Engineer: The target is the H15 domain of Arabidopsis thaliana Telomere repeat-binding factor 1: PNVRLDSLIMEAIATLKEPGGCNKTTIGAYIEDQYHAPPDFKRLLSTKLKYLTSCGKLVKVKRKYRIPN

The starting antibody Fv, numbered sequentially along each chain, is: VH: QVQLVQSGAEVKKPGSSVKVSCKASGYTSDFLSIHWVRQAPGQGLEWMGEIYLEYGSTDYNQRFKGRVTITADESTSTAYMELSSLRSEDTAVYYCARFGRRTFPEAYIWGQGTLVTVSS VL: DIVMTQTPLSLSVTPGQPASISCRSSQSLLSSNGHNLLHWYLQKPGQSPQLLIYEASNRFSGVPDRFSGSGSGTDFTLKISRVEAEDVGVYYCMQQLQSPYTFGQGTKLEIK

The predicted pose of the binder on its target:
Amino acid sequence: PNVRLDSLIMEAIATLKEPGGCNKTTIGAYIEDQYHAPPDFKRLLSTKLKYLTSCGKLVKVKRKYRIPN
Amino acid sequence: QVQLVQSGAEVKKPGSSVKVSCKASGYTSDFLSIHWVRQAPGQGLEWMGEIYLEYGSTDYNQRFKGRVTITADESTSTAYMELSSLRSEDTAVYYCARFGRRTFPEAYIWGQGTLVTVSS
Amino acid sequence: DIVMTQTPLSLSVTPGQPASISCRSSQSLLSSNGHNLLHWYLQKPGQSPQLLIYEASNRFSGVPDRFSGSGSGTDFTLKISRVEAEDVGVYYCMQQLQSPYTFGQGTKLEIK
């Protein structure tokens, strides 16, 4: 099994612990600092954040994403 | 660990194509990406391109424009590099490699290399 | 493309003496997060390249502490405090800041 973008997003939010959650730029910067991300990573990140929000694994308030209780 | 195992040596005629495989095994703590680097006899190292196996994203060195195609089969963790319209100058050892980031030293692994000889 | 220039291209060293290899890039290798995306590899005769130093100064697992890297931006140095016979091979610097990733021309280290 290989590392998955879903789990990296969760790792970023859980590690950074920003009040109210993390915006896309902050999540992306964390992942790009720690991992060798693909060249189309920003597009992949945007798509995945929308998906995780639509299925309830993340909550988006304004521009911030957080892990639900 | 991660191991990268490449297909065996090949002898090709000018104008033909070669396809080299690279199978990744073991756990990886970074995105599963495979890079291709070649080395002509007595020469330095030349990056050819990369592929991210999960997403199929590729990036190519433009000096190989139109001649190199990198593909992958995520289900078998195998990347392929195909070089077409071979010339004698393409005689080289072709390596697959992983280029990770600071946190994951096991992500800096190279395959054993595949000698491709192009001769008439 | 970022051009990587190594000096010297060849180095002959008496065992036990130090060695130093310079690598210069045509533009800064500092990432937006302040990391120098410059790596050093050793290719021993007949072998695949092996990583020595990643991100300018971090020694890869299993690499003896006689190897060290330094520098930032465009100017980087690999040092071997006491050269041993097993250190023979070609040393390459490589940048991973932007595609296409590029290598220096190599520095061949020999024992005299």

Analyst: All structures and outcomes here are computed predictions, not measurements, and real binding may differ.

Engineer: What's the binding verdict on the heavy-chain edit H:Y55F?

Analyst: No real change is predicted. H:Y55 rests against target P38 and L44. The mutant lacks the hydroxyl, but cannot be placed reliably enough to compare contacts. The starting design remains the running best.

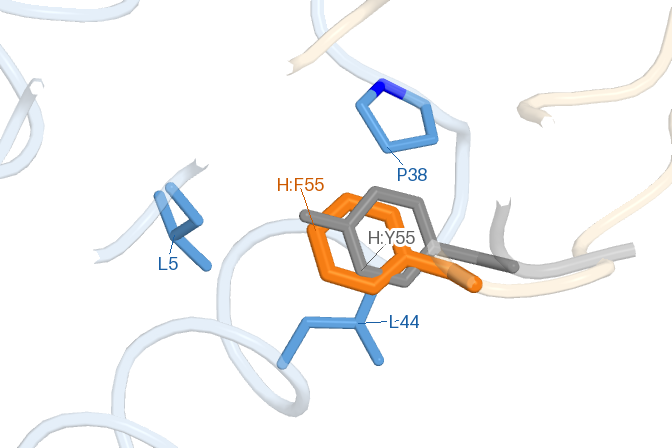
H:Y55F near target L5, P38 and L44, with the old side chain gray, the new one orange and target residues blue. Dashes in these pictures mark polar contacts in a single prediction; the description keeps to bonds found in a majority of the models.

Engineer: Is complex formation favored by H:S57T/L:Y101K, which also edits the light chain?

Analyst: It is predicted to be disfavored, so neither edit stays. H:S57 hydrogen-bonds to target D40, and L:Y101 lies against target H36. The mutant's placement is uncertain, and either the added methyl or the swap of a ring for a charge could be responsible.

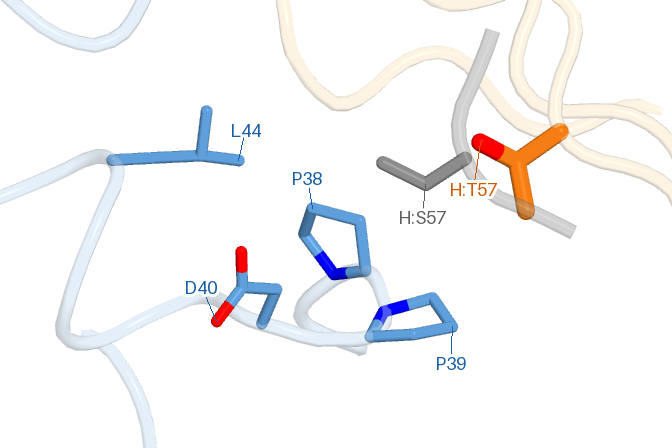
H:S57T with target P38, P39, D40 and L44.

Engineer: Does H:F99T strengthen, weaken or preserve binding?

Analyst: It weakens it, by this prediction, and is dropped. H:F99 in CDR-H3 only grazes target H36, and the mutant has no dependable geometry. The ring may support the loop, but the contacts don't establish that.

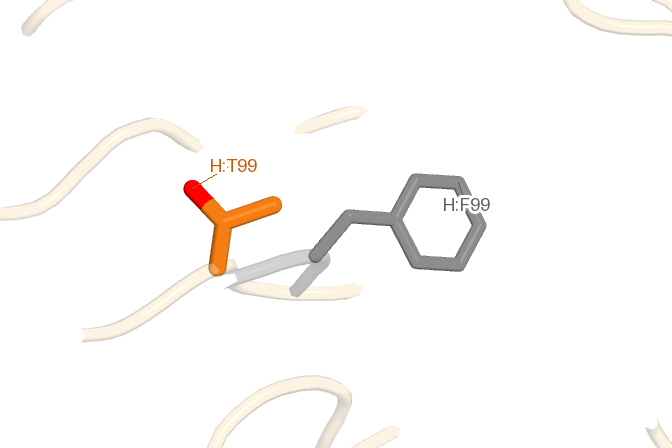
H:F99T, with no target residue close enough to be drawn.

Engineer: Is H:Y52W likely to hurt the interaction?

Analyst: No, it is expected to help, and this mutant becomes the running best. Both rings in CDR-H2 cover the target loop from H36 to P39. Tryptophan keeps the hydrogen bond to the H36 backbone but loses those to its side chain and the A37 backbone. Elsewhere, H:Y27 and H:T28 reach target P1 and N2. The proline-rich loop may prefer a ring without a hydroxyl.

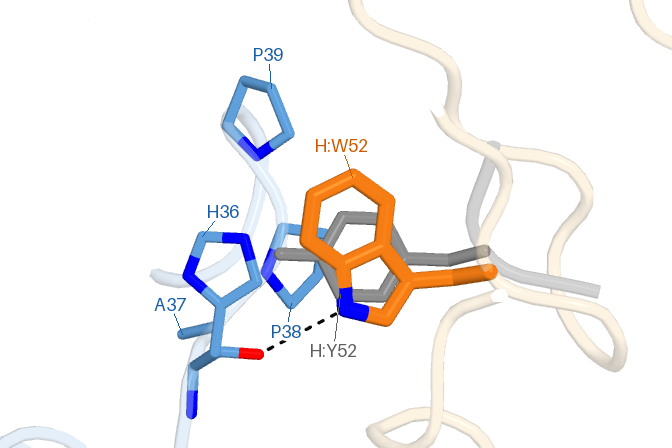
H:Y52W with target H36, A37, P38 and P39.

Engineer: How do you rate H:T28N?

Analyst: Neutral, the prediction suggests, so it isn't kept. H:T28 hydrogen-bonds to target N2, whereas asparagine bonds to target R4, which also gains a salt bridge with H:D30. That looks like an even trade.

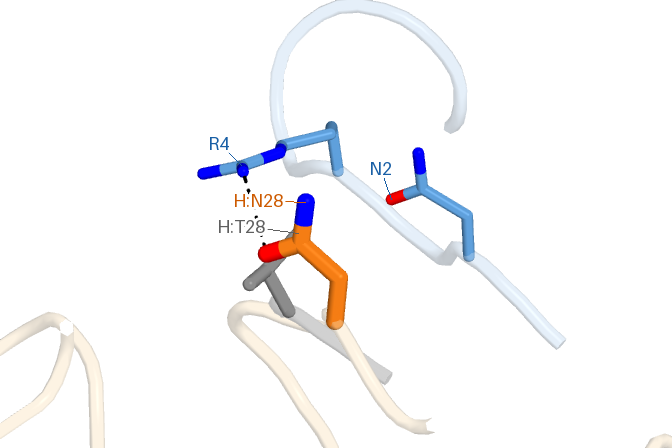
H:T28N with target N2 and R4.

Engineer: What's the verdict on H:T103N?

Analyst: Predicted binding hardly changes, and threonine stays. This CDR-H3 position exchanges contact with target Y35 for a hydrogen bond to target Q34. The amide finds a polar partner, apparently without net benefit.

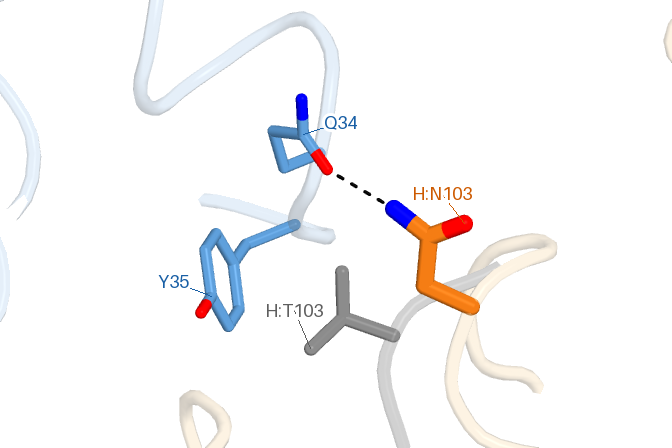
H:T103N with target Q34 and Y35.

Engineer: Does H:T28N/L:Q96D favor or disfavor the complex?

Analyst: It disfavors it, as modelled, and is set aside. H:N28 contacts target R4 as well as N2, while aspartate loses the faint touch of L:Q96 on target H36. Since H:T28N alone is neutral, the new negative charge is the likelier cause.

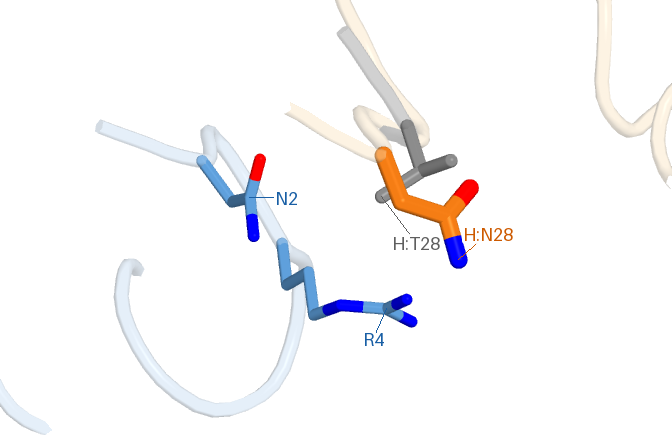
H:T28N beside target N2 and R4.

Engineer: What's your best estimate for H:W52F?

Analyst: Binding is predicted to be preserved. Phenylalanine covers target H36 to P39 as tryptophan does, without the backbone hydrogen bond. I infer that the aromatic face matters more than that bond or ring size, though new CDR-H1 bonds to target R4 may compensate. The running best keeps H:W52.

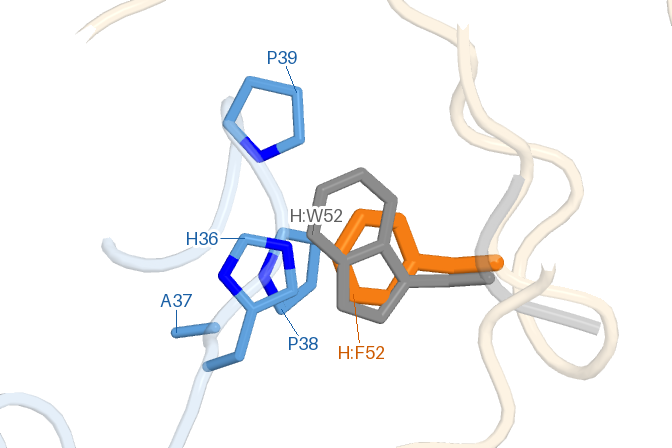
H:W52F with target H36, A37, P38 and P39.

Engineer: Would H:F31L/H:Y55A hurt the interaction?

Analyst: Yes, slightly, in the prediction, so it isn't adopted. H:F31 sits among the target's nonpolar L5, L8, I31, A37, P38 and F41, while leucine reaches just L8, Y35 and F41. Alanine only skims target D40 and L44, where H:Y55 leans on L44. Poorer hydrophobic coverage is a plausible cause, though this mutant doesn't separate the edits.

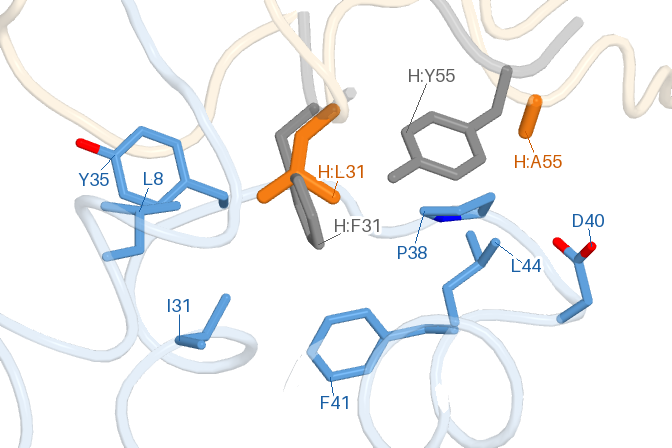
H:F31L/H:Y55A with target L8, I31, Y35, P38, D40, F41 and L44.

Engineer: Rate H:S29K/H:W52Q for binding.

Analyst: Most likely harmful, as computed, and it is discarded. H:S29 hydrogen-bonds to the backbone of target V3, and H:W52 covers the target's proline-rich loop. The mutant has no trustworthy placement. Losing the ring could explain the result, but so could adding lysine.

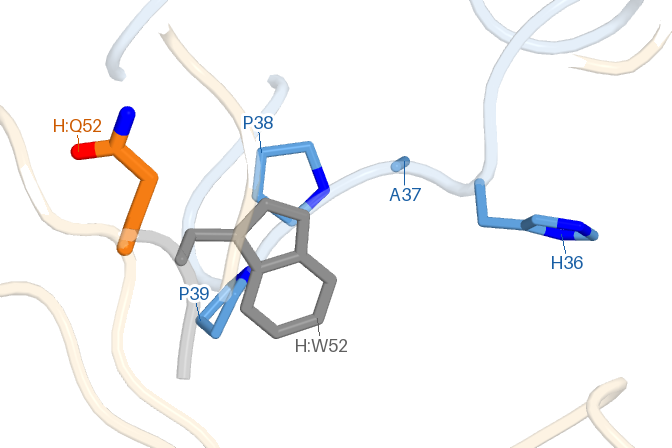
H:W52Q with target H36, A37, P38 and P39.

Engineer: What's the binding verdict on H:F104M?

Analyst: No real change is expected, and phenylalanine stays. Both side chains lie against target P1, V3 and Y35, so a flexible hydrophobic group seems to serve as well as a ring here.

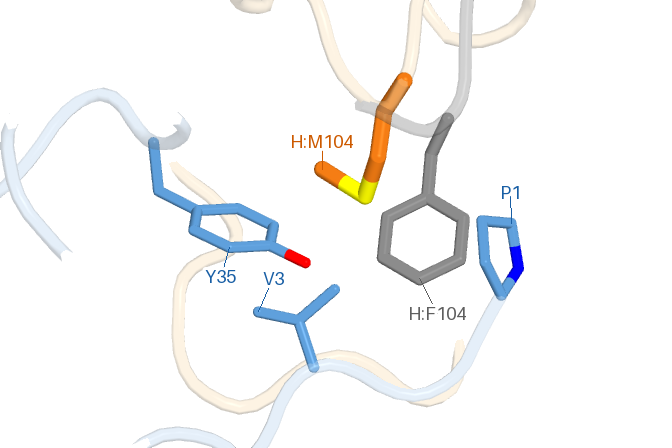
H:F104M with target P1, V3 and Y35.

Engineer: Is complex formation favored or disfavored by H:L32F/H:T58V?

Analyst: Disfavored in the prediction, so both edits are dropped. The contact of H:L32 with target V3 disappears, as does the glancing one of H:T58 with target P39. The bulkier ring may shift CDR-H1, or the lost hydroxyl may matter to CDR-H2.

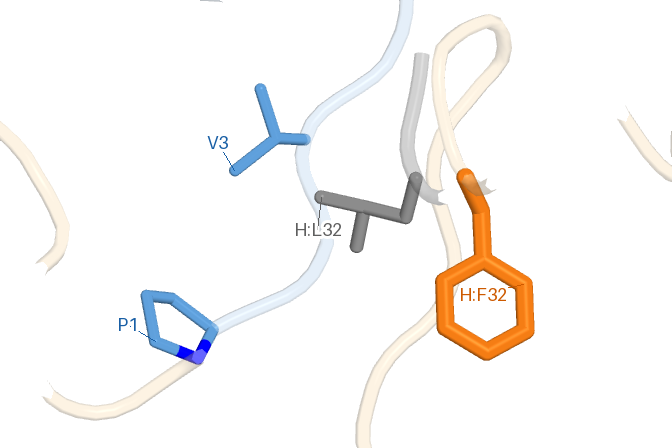
H:L32F with target P1 and V3.

Engineer: Would H:Y27I strengthen, weaken or preserve binding?

Analyst: Preserve it, by the computed estimate, leaving the running best unchanged. Isoleucine meets target P1 as tyrosine does, suggesting that nonpolar surface is enough there.

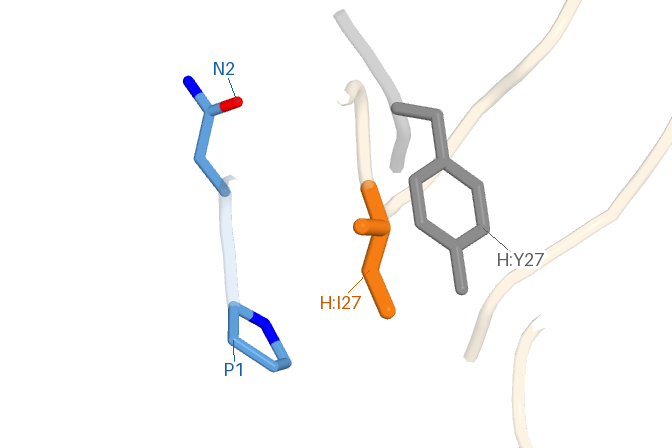
H:Y27I with target P1 and N2.

Engineer: Is H:E50G/L:Y101N likely to hurt?

Analyst: No, it is predicted to help, and becomes the running best. H:E50 and L:Y101 both press against target H36 and hydrogen-bond to it. Glycine makes no lasting contact and asparagine only brushes it, while L:Q96 settles against it. These contacts don't readily explain a gain, though removing glutamate might relieve crowding or the cost of burying a charge.

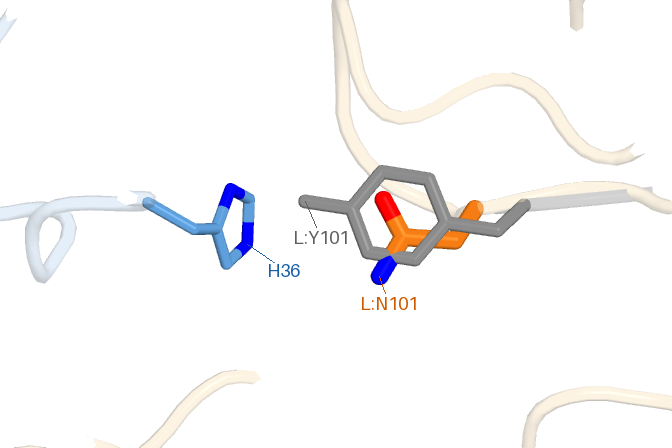
L:Y101N with target H36.

Engineer: How do you rate the reversal L:N101Y?

Analyst: Beneficial, by prediction, and it is carried forward. Tyrosine restores the close contact and hydrogen bond with target H36 that the shorter asparagine lacks. This points to H:E50G as the source of the preceding gain.

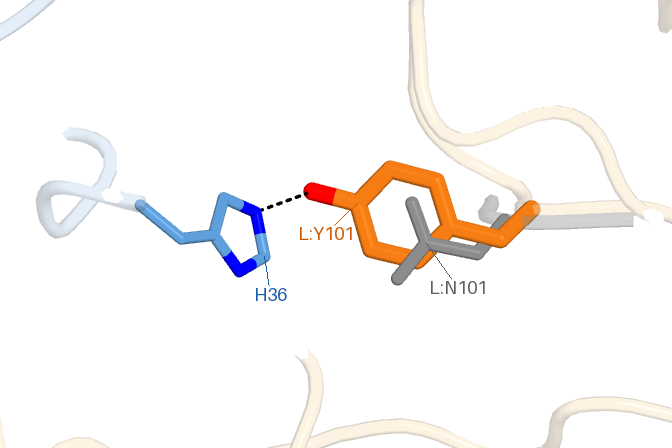
L:N101Y with target H36.

Engineer: What's the verdict on H:T28D?

Analyst: Unfavorable, with weaker binding predicted, so threonine stays. In the running best, H:T28 just brushes target R4. Aspartate gains hydrogen bonds to the backbone of target N2 and V3, while H:F31 loses target A37. The contacts give no clear explanation, but extra hydrogen bonds evidently don't guarantee improvement.

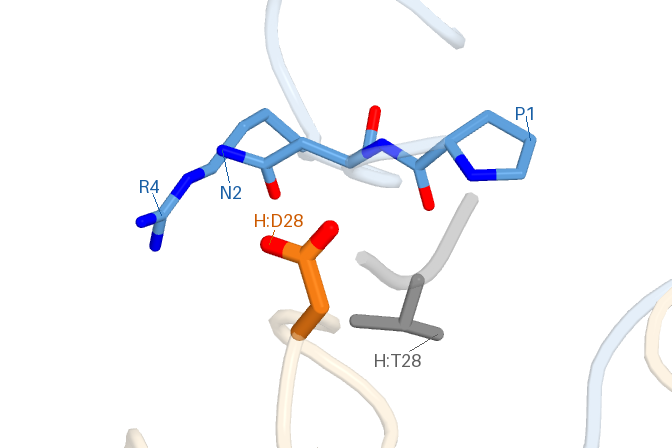
H:T28D with target P1, N2 and R4.

Engineer: What's your best estimate for H:Y55G?

Analyst: It preserves predicted binding and isn't kept. Glycine gives up the contact with target L44, while backbone hydrogen bonds appear between H:D30 and target V3, and between H:T103 and target Q34. The ring seems dispensable, which makes H:F31L the likelier cause of the slight loss with H:F31L/H:Y55A.

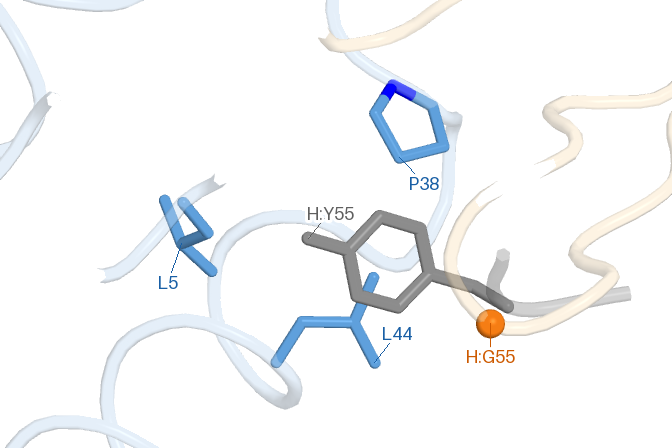
H:Y55G with target L5, P38 and L44.

Engineer: Which design is best overall?

Analyst: H:E50G/H:Y52W, which is predicted to be far better than the start, with moderate confidence in its interface. Its sequence is: VH: QVQLVQSGAEVKKPGSSVKVSCKASGYTSDFLSIHWVRQAPGQGLEWMGGIWLEYGSTDYNQRFKGRVTITADESTSTAYMELSSLRSEDTAVYYCARFGRRTFPEAYIWGQGTLVTVSS VL: DIVMTQTPLSLSVTPGQPASISCRSSQSLLSSNGHNLLHWYLQKPGQSPQLLIYEASNRFSGVPDRFSGSGSGTDFTLKISRVEAEDVGVYYCMQQLQSPYTFGQGTKLEIK

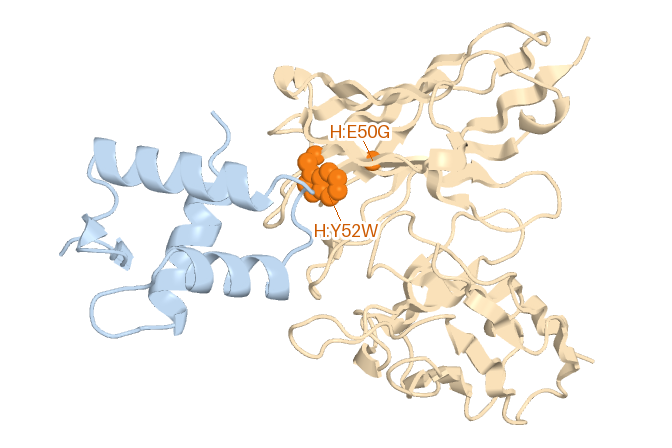
The final complex, with the target pale blue, the binder pale orange and side chains that differ from the start as orange spheres.

Engineer: What does this target want from a binder?

Analyst: The predictions favor aromatic side chains around the target loop from Y35 to P39. H:F31 fills the hydrophobic patch between that loop and the helices, and tryptophan or phenylalanine at H:52 covers the prolines. Target H36 does best with L:Y101 and L:Q96 beside it and glycine replacing glutamate at H:50. Polar contacts surround this core: H:R101 bonds to the backbone of target E32 and D33, L:H35 to target D33, and H:S57 to target D40.

H:27, H:55, H:103 and H:104 tolerate the single edits tried. The predictions argue against threonine at H:99, aspartate at H:28 and asparagine at L:101. Less certainly, because the evidence comes from paired edits, they also disfavor aspartate at L:96, lysine at L:101 and losing the ring at H:31 or H:52.